Target, a transposase DDE domain-containing protein from Hymenobacteraceae: MDYSRAILSGTRSLLNQHFGTTDFKASTLDGLHLQTAVAVCHLLRNNLSKLLQILYRIDVDEQKVKKVMTCQTTAEVAENMAHLIIKRELQKVQTRFMYNRQN

Starting design, an 88-residue minibinder: MSEKEKKKYIKRLKKVDSKRLDELEKRVKSLSGNDKNEKRIAKRFSKIVKSYKKELKKLDDVDDNDEKVKILKRLFQQFRFVARLLKP

A model of the two together, with the target as the first chain:
């Protein structure tokens, strides 16, 4: 319970930080994934430069980003990109949580 | 740093950024081959090359030389990132 809640809260915090917003408020990882996919879809259509800045800052795996950009539809790109974003943010939160337990 | 030194630095940064953007544009055009995946990449990134060109032109409207430096450094970082995404 405390681990899952801490991971969720940390992931939500990083998403808000990197996207420059306070709009990520979902109470589950599936909800955060959906919110991320919607935000990415909007950025793909309206401000790709900003999306690329966000991906750089999050430090998403570049080869996986390139592969996701080959998807046929914008919705497919957004869904798969959201998975990469959530996975990377989650890794950072999990690593930070493990470091704090050791110290 | 003097304003004269800042203007020389900005001129150099503009030249570097313009050269990198030209290279990105050539790379994007070279991806328009018969491969479906490369065509999708080329289509998506051709719009970003146009957007970057507009950002470089709009620098002439920015009065603050410190802000010009920030924009040019961010664009350089973005051009390098995009170049890595477009590698074979």
């Amino acid at each position: 319970m405390d681990y899952s809640r801490a991971i969720l809260s940390g992931t939500r915090s990083l998403l808000n930080q990197h996207f420059g917003t306070t709009d990520f408020k979902a109470s589950t990882l599936d909800g955060l994934h959906l919110q991320t996919a919607v935000a990415v879809c909007h950025l793909l259509r309206n401000n790709l430069s900003k999306l690329l800045q966000i991906l750089y800052r999050i430090d998403v795996d570049e080869q996986k980003v390139k592969k996701v950009m080959t998807c046929q539809t914008t919705a497919e790109v957004a869904e798969n990109m959201a998975h990469l974003i959530i996975k990377r943010e989650l890794q950072k939160v999990q690593t930070r949580f493990m470091y704090n337990r050791q110290n | 740093m003097s304003e004269k030194e800042k203007k020389k630095y900005i001129k150099r940064l503009k030249k570097v950024d313009s050269k990198r953007l030209d290279e990105l544009e050539k790379r994007v055009k070279s991806l328009s081959g018969n491969d479906k995946n490369e065509k999708r990449i080329a289509k998506r990134f051709s719009k970003i090359v146009k957007s970057y060109k507009k950002e470089l032109k709009k620098l002439d409207d920015v009065d603050d030389n410190d802000e010009k430096v920030k924009i040019l450094k961010r664009l350089f970082q973005q051009f390098r990132f995009v170049a890595r995404l477009l590698k074979p």

The site is a mostly helical surface of the target. The binder's second helix runs past target Leu48, Ser49, Leu52, Met69 and Thr70, while its third lies against Leu52, Gln53, Leu55, Tyr56, Glu62 and Val65. Structures and outcomes alike come from computer prediction, not from measurement. Mutated residues are always the binder's, and the residues they touch are the target's.

The first candidate has glycine in place of Arg74 and isoleucine in place of both Gln77 and Gln78. Arg74 grazes Gln53, Gln77 grazes Tyr56, and Gln78 rests against Gln53. Predicted binding is far weaker than in the starting design. No reliable complex emerges, so contacts cannot explain the loss, though glycine may destabilize the helix.

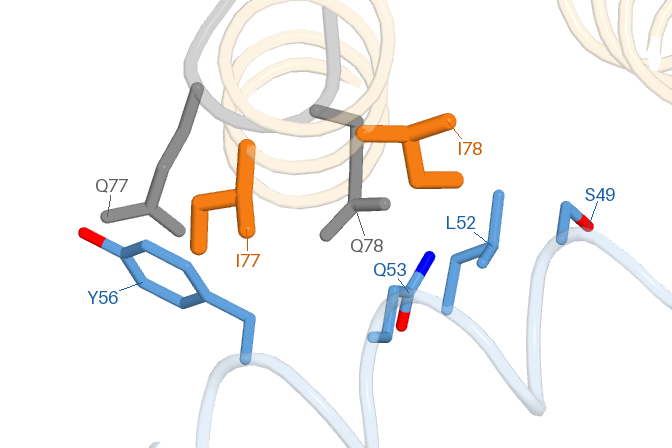
Isoleucine at binder positions 77 and 78 near target Gln53 and Tyr56, with old side chains gray, new ones orange and target residues blue. In every panel, a dashed line is a polar contact in that particular model; a bond that most other predictions lack is treated as absent in the text.

Next come lysine in place of Arg40, leucine in place of Ile41 and isoleucine in place of Tyr52. Arg40 hydrogen-bonds to the Thr70 backbone and touches Gln72, Ile41 leans on Thr70, and Tyr52 skims Ser49 and Leu52. With these mutations, binding is likely to be much poorer. The binder's placement is uncertain, and no single mutation can be blamed.

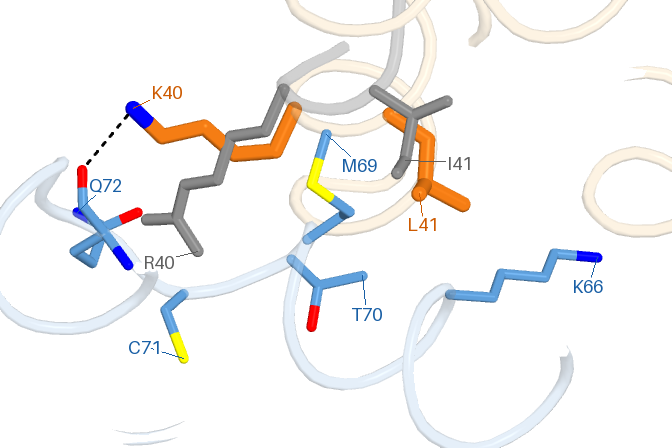
Lysine at binder position 40 and leucine at 41, near target Met69, Thr70 and Gln72.

Another candidate puts leucine in place of Phe45, which lies against Met69, with tryptophan in place of Tyr52 and methionine in place of Arg74, both at the interface's fringe. The set is predicted to hurt binding badly. There is no dependable model to inspect, but leucine may give up a favorable contact between an aromatic ring and methionine.

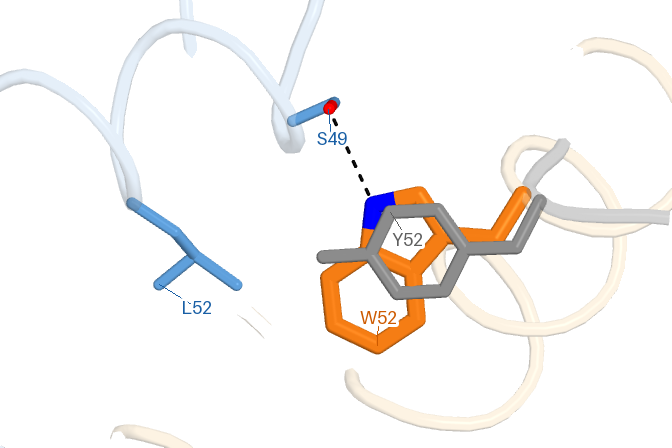
Tryptophan at binder position 52, near target Ser49 and Leu52.

Phenylalanine in place of Glu55 comes with histidine in place of Arg84 and asparagine in place of Pro88. Arg84 forms a salt bridge with Glu62; Glu55 only brushes Ser49, and Pro88 Lys66. This combination severely impairs modelled binding. The complex is unresolved, though histidine, shorter and mostly uncharged, would be a poor partner for Glu62.

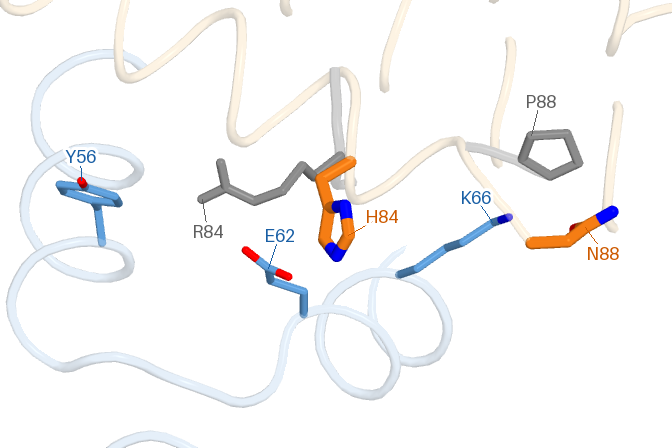
Histidine at binder position 84 and asparagine at 88, near target Glu62 and Lys66.

The next mutations are threonine in place of Ile41, histidine in place of Arg74 and serine in place of Pro88. Of the old residues, only Ile41 makes substantial contact, with Thr70. For this binder, the trio is expected to hinder binding greatly. No trustworthy arrangement appears; threonine may offer too little nonpolar surface.

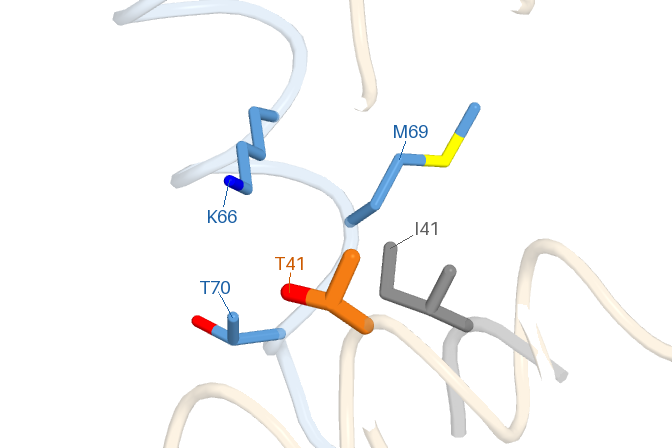
Threonine at binder position 41, near target Lys66, Met69 and Thr70.

Asparagine in place of Ile41, serine in place of Gln78 and lysine in place of Arg84 alter the contacts with Thr70, Gln53 and Glu62, respectively. The computed association is far weaker than in the best design so far, and its geometry is unsettled. Keeping a positive charge at 84 is not enough in this company.

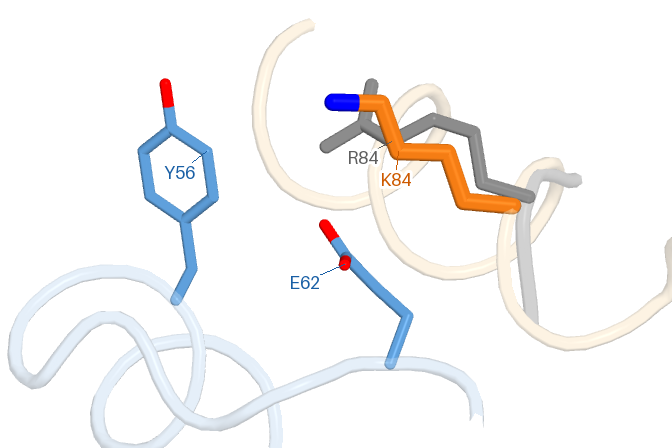
Lysine at binder position 84, near target Tyr56 and Glu62.

Valine in place of Ile41 is joined by histidine in place of Arg44 and tyrosine in place of Glu55. Ile41 meets Thr70, Glu55 is peripheral, and Arg44 lies on Met69 while hydrogen-bonding to the backbone of Met69 and Cys71. Binding is likely to be much poorer. No credible complex results, and histidine may lack the reach to replace arginine's bonds.

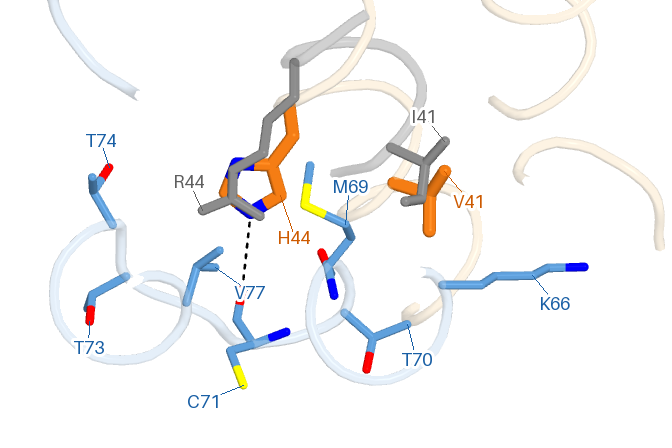
Histidine at binder position 44 and valine at 41, near target Met69, Thr70 and Cys71.

The following candidate has histidine in place of Phe45, arginine in place of Gln77 and phenylalanine in place of Leu85. Phe45 contacts Met69, Gln77 skims Tyr56, and Leu85 nestles against Glu62 and Val65. Together the mutations hurt predicted binding sharply. The binder finds no definite position, so a polar ring at 45 and extra bulk at 85 are only suspects.

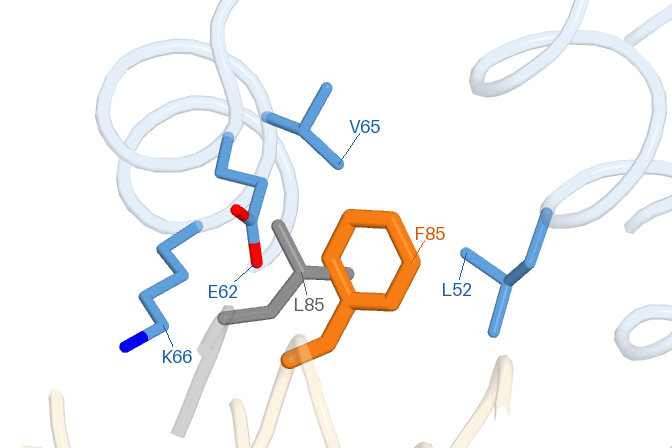
Phenylalanine at binder position 85, near target Leu52, Glu62, Val65 and Lys66.

Tyrosine in place of Asn37 accompanies valine in place of Gln77 and tyrosine in place of Lys87. Asn37 touches Thr70, Gln77 barely reaches Tyr56, and the backbone of Lys87 hydrogen-bonds to Lys66. The combination hardly moves modelled binding, and the starting design stays the best so far. Tyr37 still meets Thr70, and Val77 now sits against Tyr56. The bond to Lys66 survives, presumably because it needs no particular side chain.

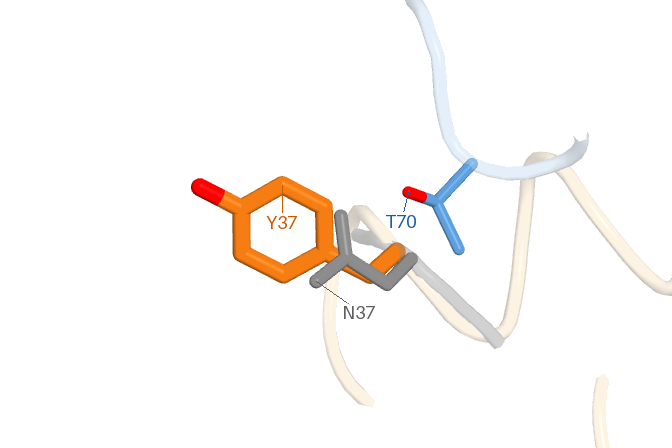
Tyrosine at binder position 37, beside target Thr70.

Next are alanine in place of Arg44, phenylalanine in place of Tyr52 and tyrosine in place of Arg84. The arginines supply the bonds to Met69 and Cys71 and the bridge to Glu62, while Tyr52 is marginal. The set is predicted to hinder binding severely. No firm complex emerges, plausibly because two polar anchors go at once.

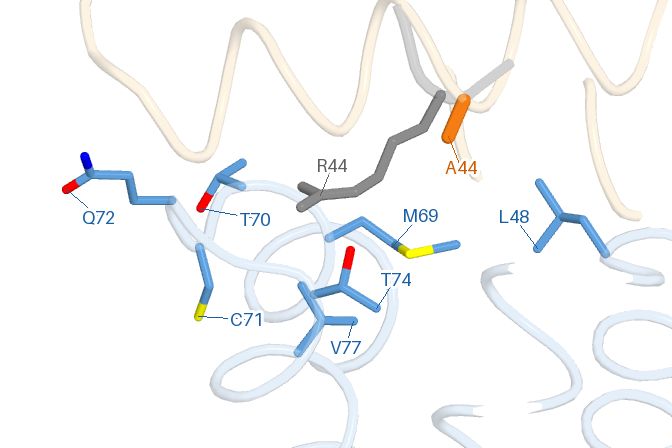
Alanine at binder position 44, overlaid on the earlier design's pose, near target Met69 and Cys71.

Glutamate in place of Asn37, asparagine in place of Arg40 and leucine in place of Ile41 change three residues around Thr70, including the one bonded to its backbone. Predicted binding is stronger, and this candidate becomes the best design so far, with all three mutations carried forward.

Glu37 forms a salt bridge with Lys67, Asn40 keeps the Thr70 bond but leaves Gln72, and Leu41 spreads across Lys66, Met69 and Thr70. A less positive helix probably suits the target's two lysines. Leucine at 41 also appeared in a far poorer candidate, so it cannot be credited alone.

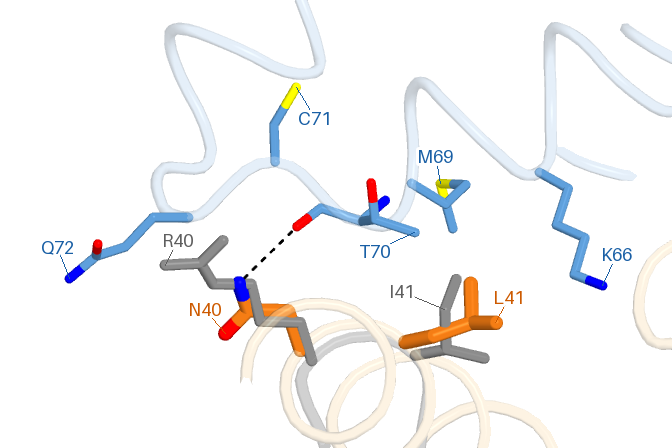
Asparagine at binder position 40 and leucine at 41, near target Lys66, Met69 and Thr70.

On that design come arginine in place of Glu37, histidine in place of Gln78 and tyrosine in place of Leu85. The old residues bridge to Lys67, rest on Gln53, and meet Glu62 and Val65, respectively. Binding is likely to be much poorer.

His78 hydrogen-bonds to Gln53 and Tyr85 also reaches Leu52 and Lys66, but the Lys67 bridge disappears. Binder Leu41 leaves Thr70, and binder Ile48 leaves Leu52. The charge reversal and disturbed packing may outweigh the new contacts.

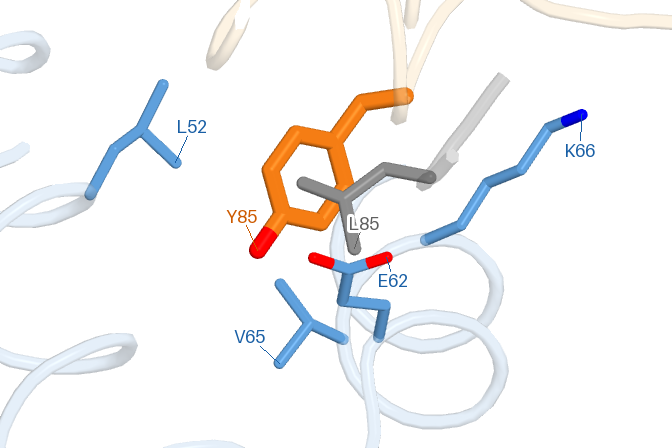
Tyrosine at binder position 85, near target Leu52, Glu62, Val65 and Lys66.

Another candidate has asparagine in place of Arg44, threonine in place of Ser51 and isoleucine in place of Gln78. In the best design so far, Arg44 bonds to the backbone of Met69, Cys71 and Gln72, Ser51 grazes Ser49, and Gln78 meets Gln53. The set hurts computed binding heavily.

Thr51 picks up Leu48 and Ile78 adds Leu52, but Asn44 misses Gln72, and binder Glu55 loses a hydrogen bond to Ser49. Asparagine may be too short to engage the whole loop.

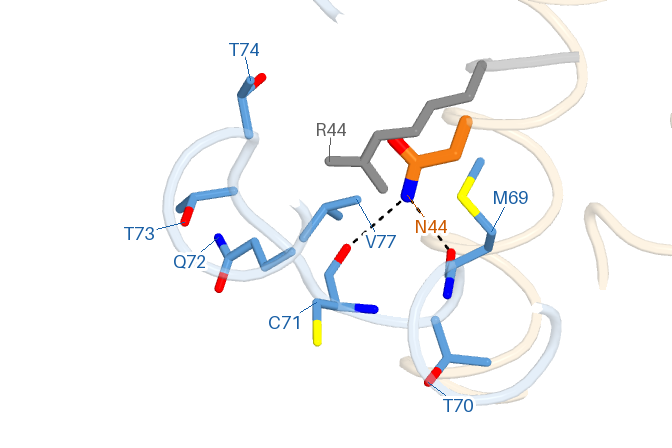
Asparagine at binder position 44, near target Met69, Cys71 and Gln72.

Glutamate in place of Arg20 and lysine in place of Ala42, neither site in steady contact with the target, come with isoleucine in place of Gln77. That glutamine now touches and hydrogen-bonds to Tyr56. The combination improves predicted binding and is carried forward as the best design so far.

Ile77 gives up the bond but lies against Tyr56, a reasonable partner for a nonpolar side chain. Glu20 and Lys42 stay out of contact. Binder Lys47 gains Leu48, binder Arg74 settles on Gln53, and binder Arg27 no longer sits near the like-charged Lys66. The gain may be partly indirect, since isoleucine at 77 did not rescue the first candidate.

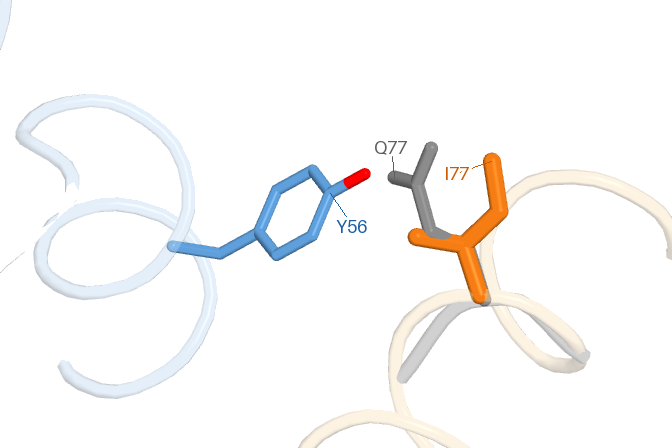
Isoleucine at binder position 77, beside target Tyr56.

Next, leucine in place of Phe45 joins serine in place of Lys50 and phenylalanine in place of Arg84. Phe45 touches Met69, Lys50 has no steady partner, and Arg84 bridges to Glu62. For this binder, the set is expected to hinder binding greatly.

Leu45 loses Met69, Ser50 stays out of contact, and Phe84 touches Glu62 without pairing with its charge. Binder Phe81 also slips off Leu55 and Tyr56, suggesting that both helices sit less well.

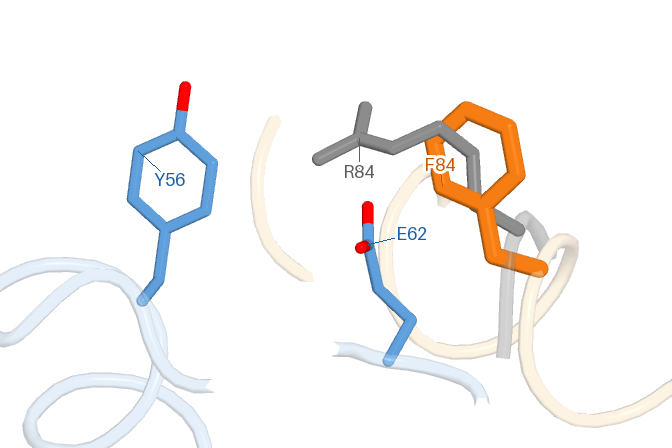
Phenylalanine at binder position 84, near target Tyr56 and Glu62.

Asparagine in place of Arg44, phenylalanine in place of Arg84 and serine in place of Lys87 change the residues bonded to the Met69–Gln72 stretch, Glu62 and Lys66. Modelled binding is far weaker than in the best design so far.

Ser87 retains the backbone bond, but Asn44 again misses Gln72, Phe84 scarcely reaches Glu62, and binder Phe81 loses Leu52. The missing arginines are the likelier cause.

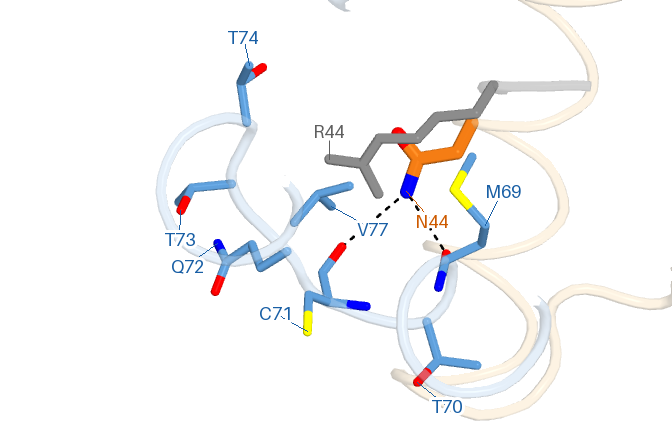
Asparagine at binder position 44, near target Met69, Thr70, Cys71 and Gln72.

Glutamate in place of Lys36 comes with isoleucine in place of Gln78 and phenylalanine in place of Arg84. Lys36 brushes Gln72, Gln78 rests on Gln53, and Arg84 pairs with Glu62. With these mutations, binding is likely to be much poorer.

Glu36 and Ile78 keep similar contacts, while Phe84 touches Glu62 and Gln63 with no salt bridge. Binder Phe45 loses Met69, and binder Phe81 loses Leu55. Nonpolar side chains seem ill suited to these polar partners.

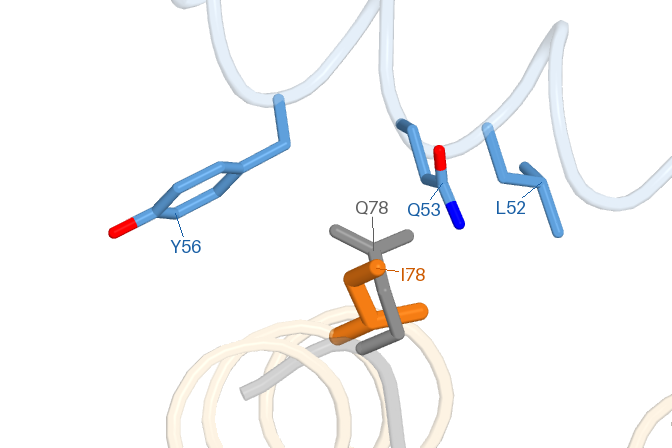
Isoleucine at binder position 78, near target Leu52, Gln53 and Tyr56.

The best design overall carries Glu20, Glu37, Asn40, Leu41, Lys42 and Ile77. It has a confidently modelled interface and is predicted to bind far better than the starting design.

Final sequence: MSEKEKKKYIKRLKKVDSKELDELEKRVKSLSGNDKEEKNLKKRFSKIVKSYKKELKKLDDVDDNDEKVKILKRLFIQFRFVARLLKP

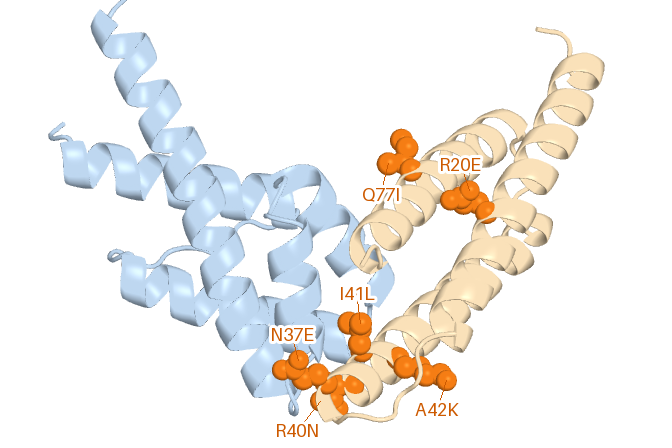
The whole final complex, with the target pale blue, the binder pale orange and side chains that differ from the start as orange spheres.

Against this target, the predictions favor a nonpolar center held by polar anchors. Binder Phe45 covers target Met69, binder Ile48 meets target Leu48 and Leu52, and binder Phe81 spans target Leu52, Leu55, Tyr56 and Glu62. Aliphatic side chains suit binder positions 41, 77 and 85, facing Met69, Tyr56 and Val65. The anchors are arginine at 44 for the Met69–Gln72 backbone and arginine at 84 for Glu62, supported by glutamate at 37 for Lys67, asparagine at 40 for Thr70 and glutamine at 78 for Gln53. Position 87 contributes through its backbone and appears tolerant.

The predictions argue against replacing binder Arg44, Phe45, Gln78 or Arg84, putting an aromatic ring at 85, or placing a positive charge opposite Lys67. Every candidate that does so fares far worse, as do those changing binder Tyr52 or Arg74. Because mutations always come in groups, these are recurring patterns rather than isolated effects.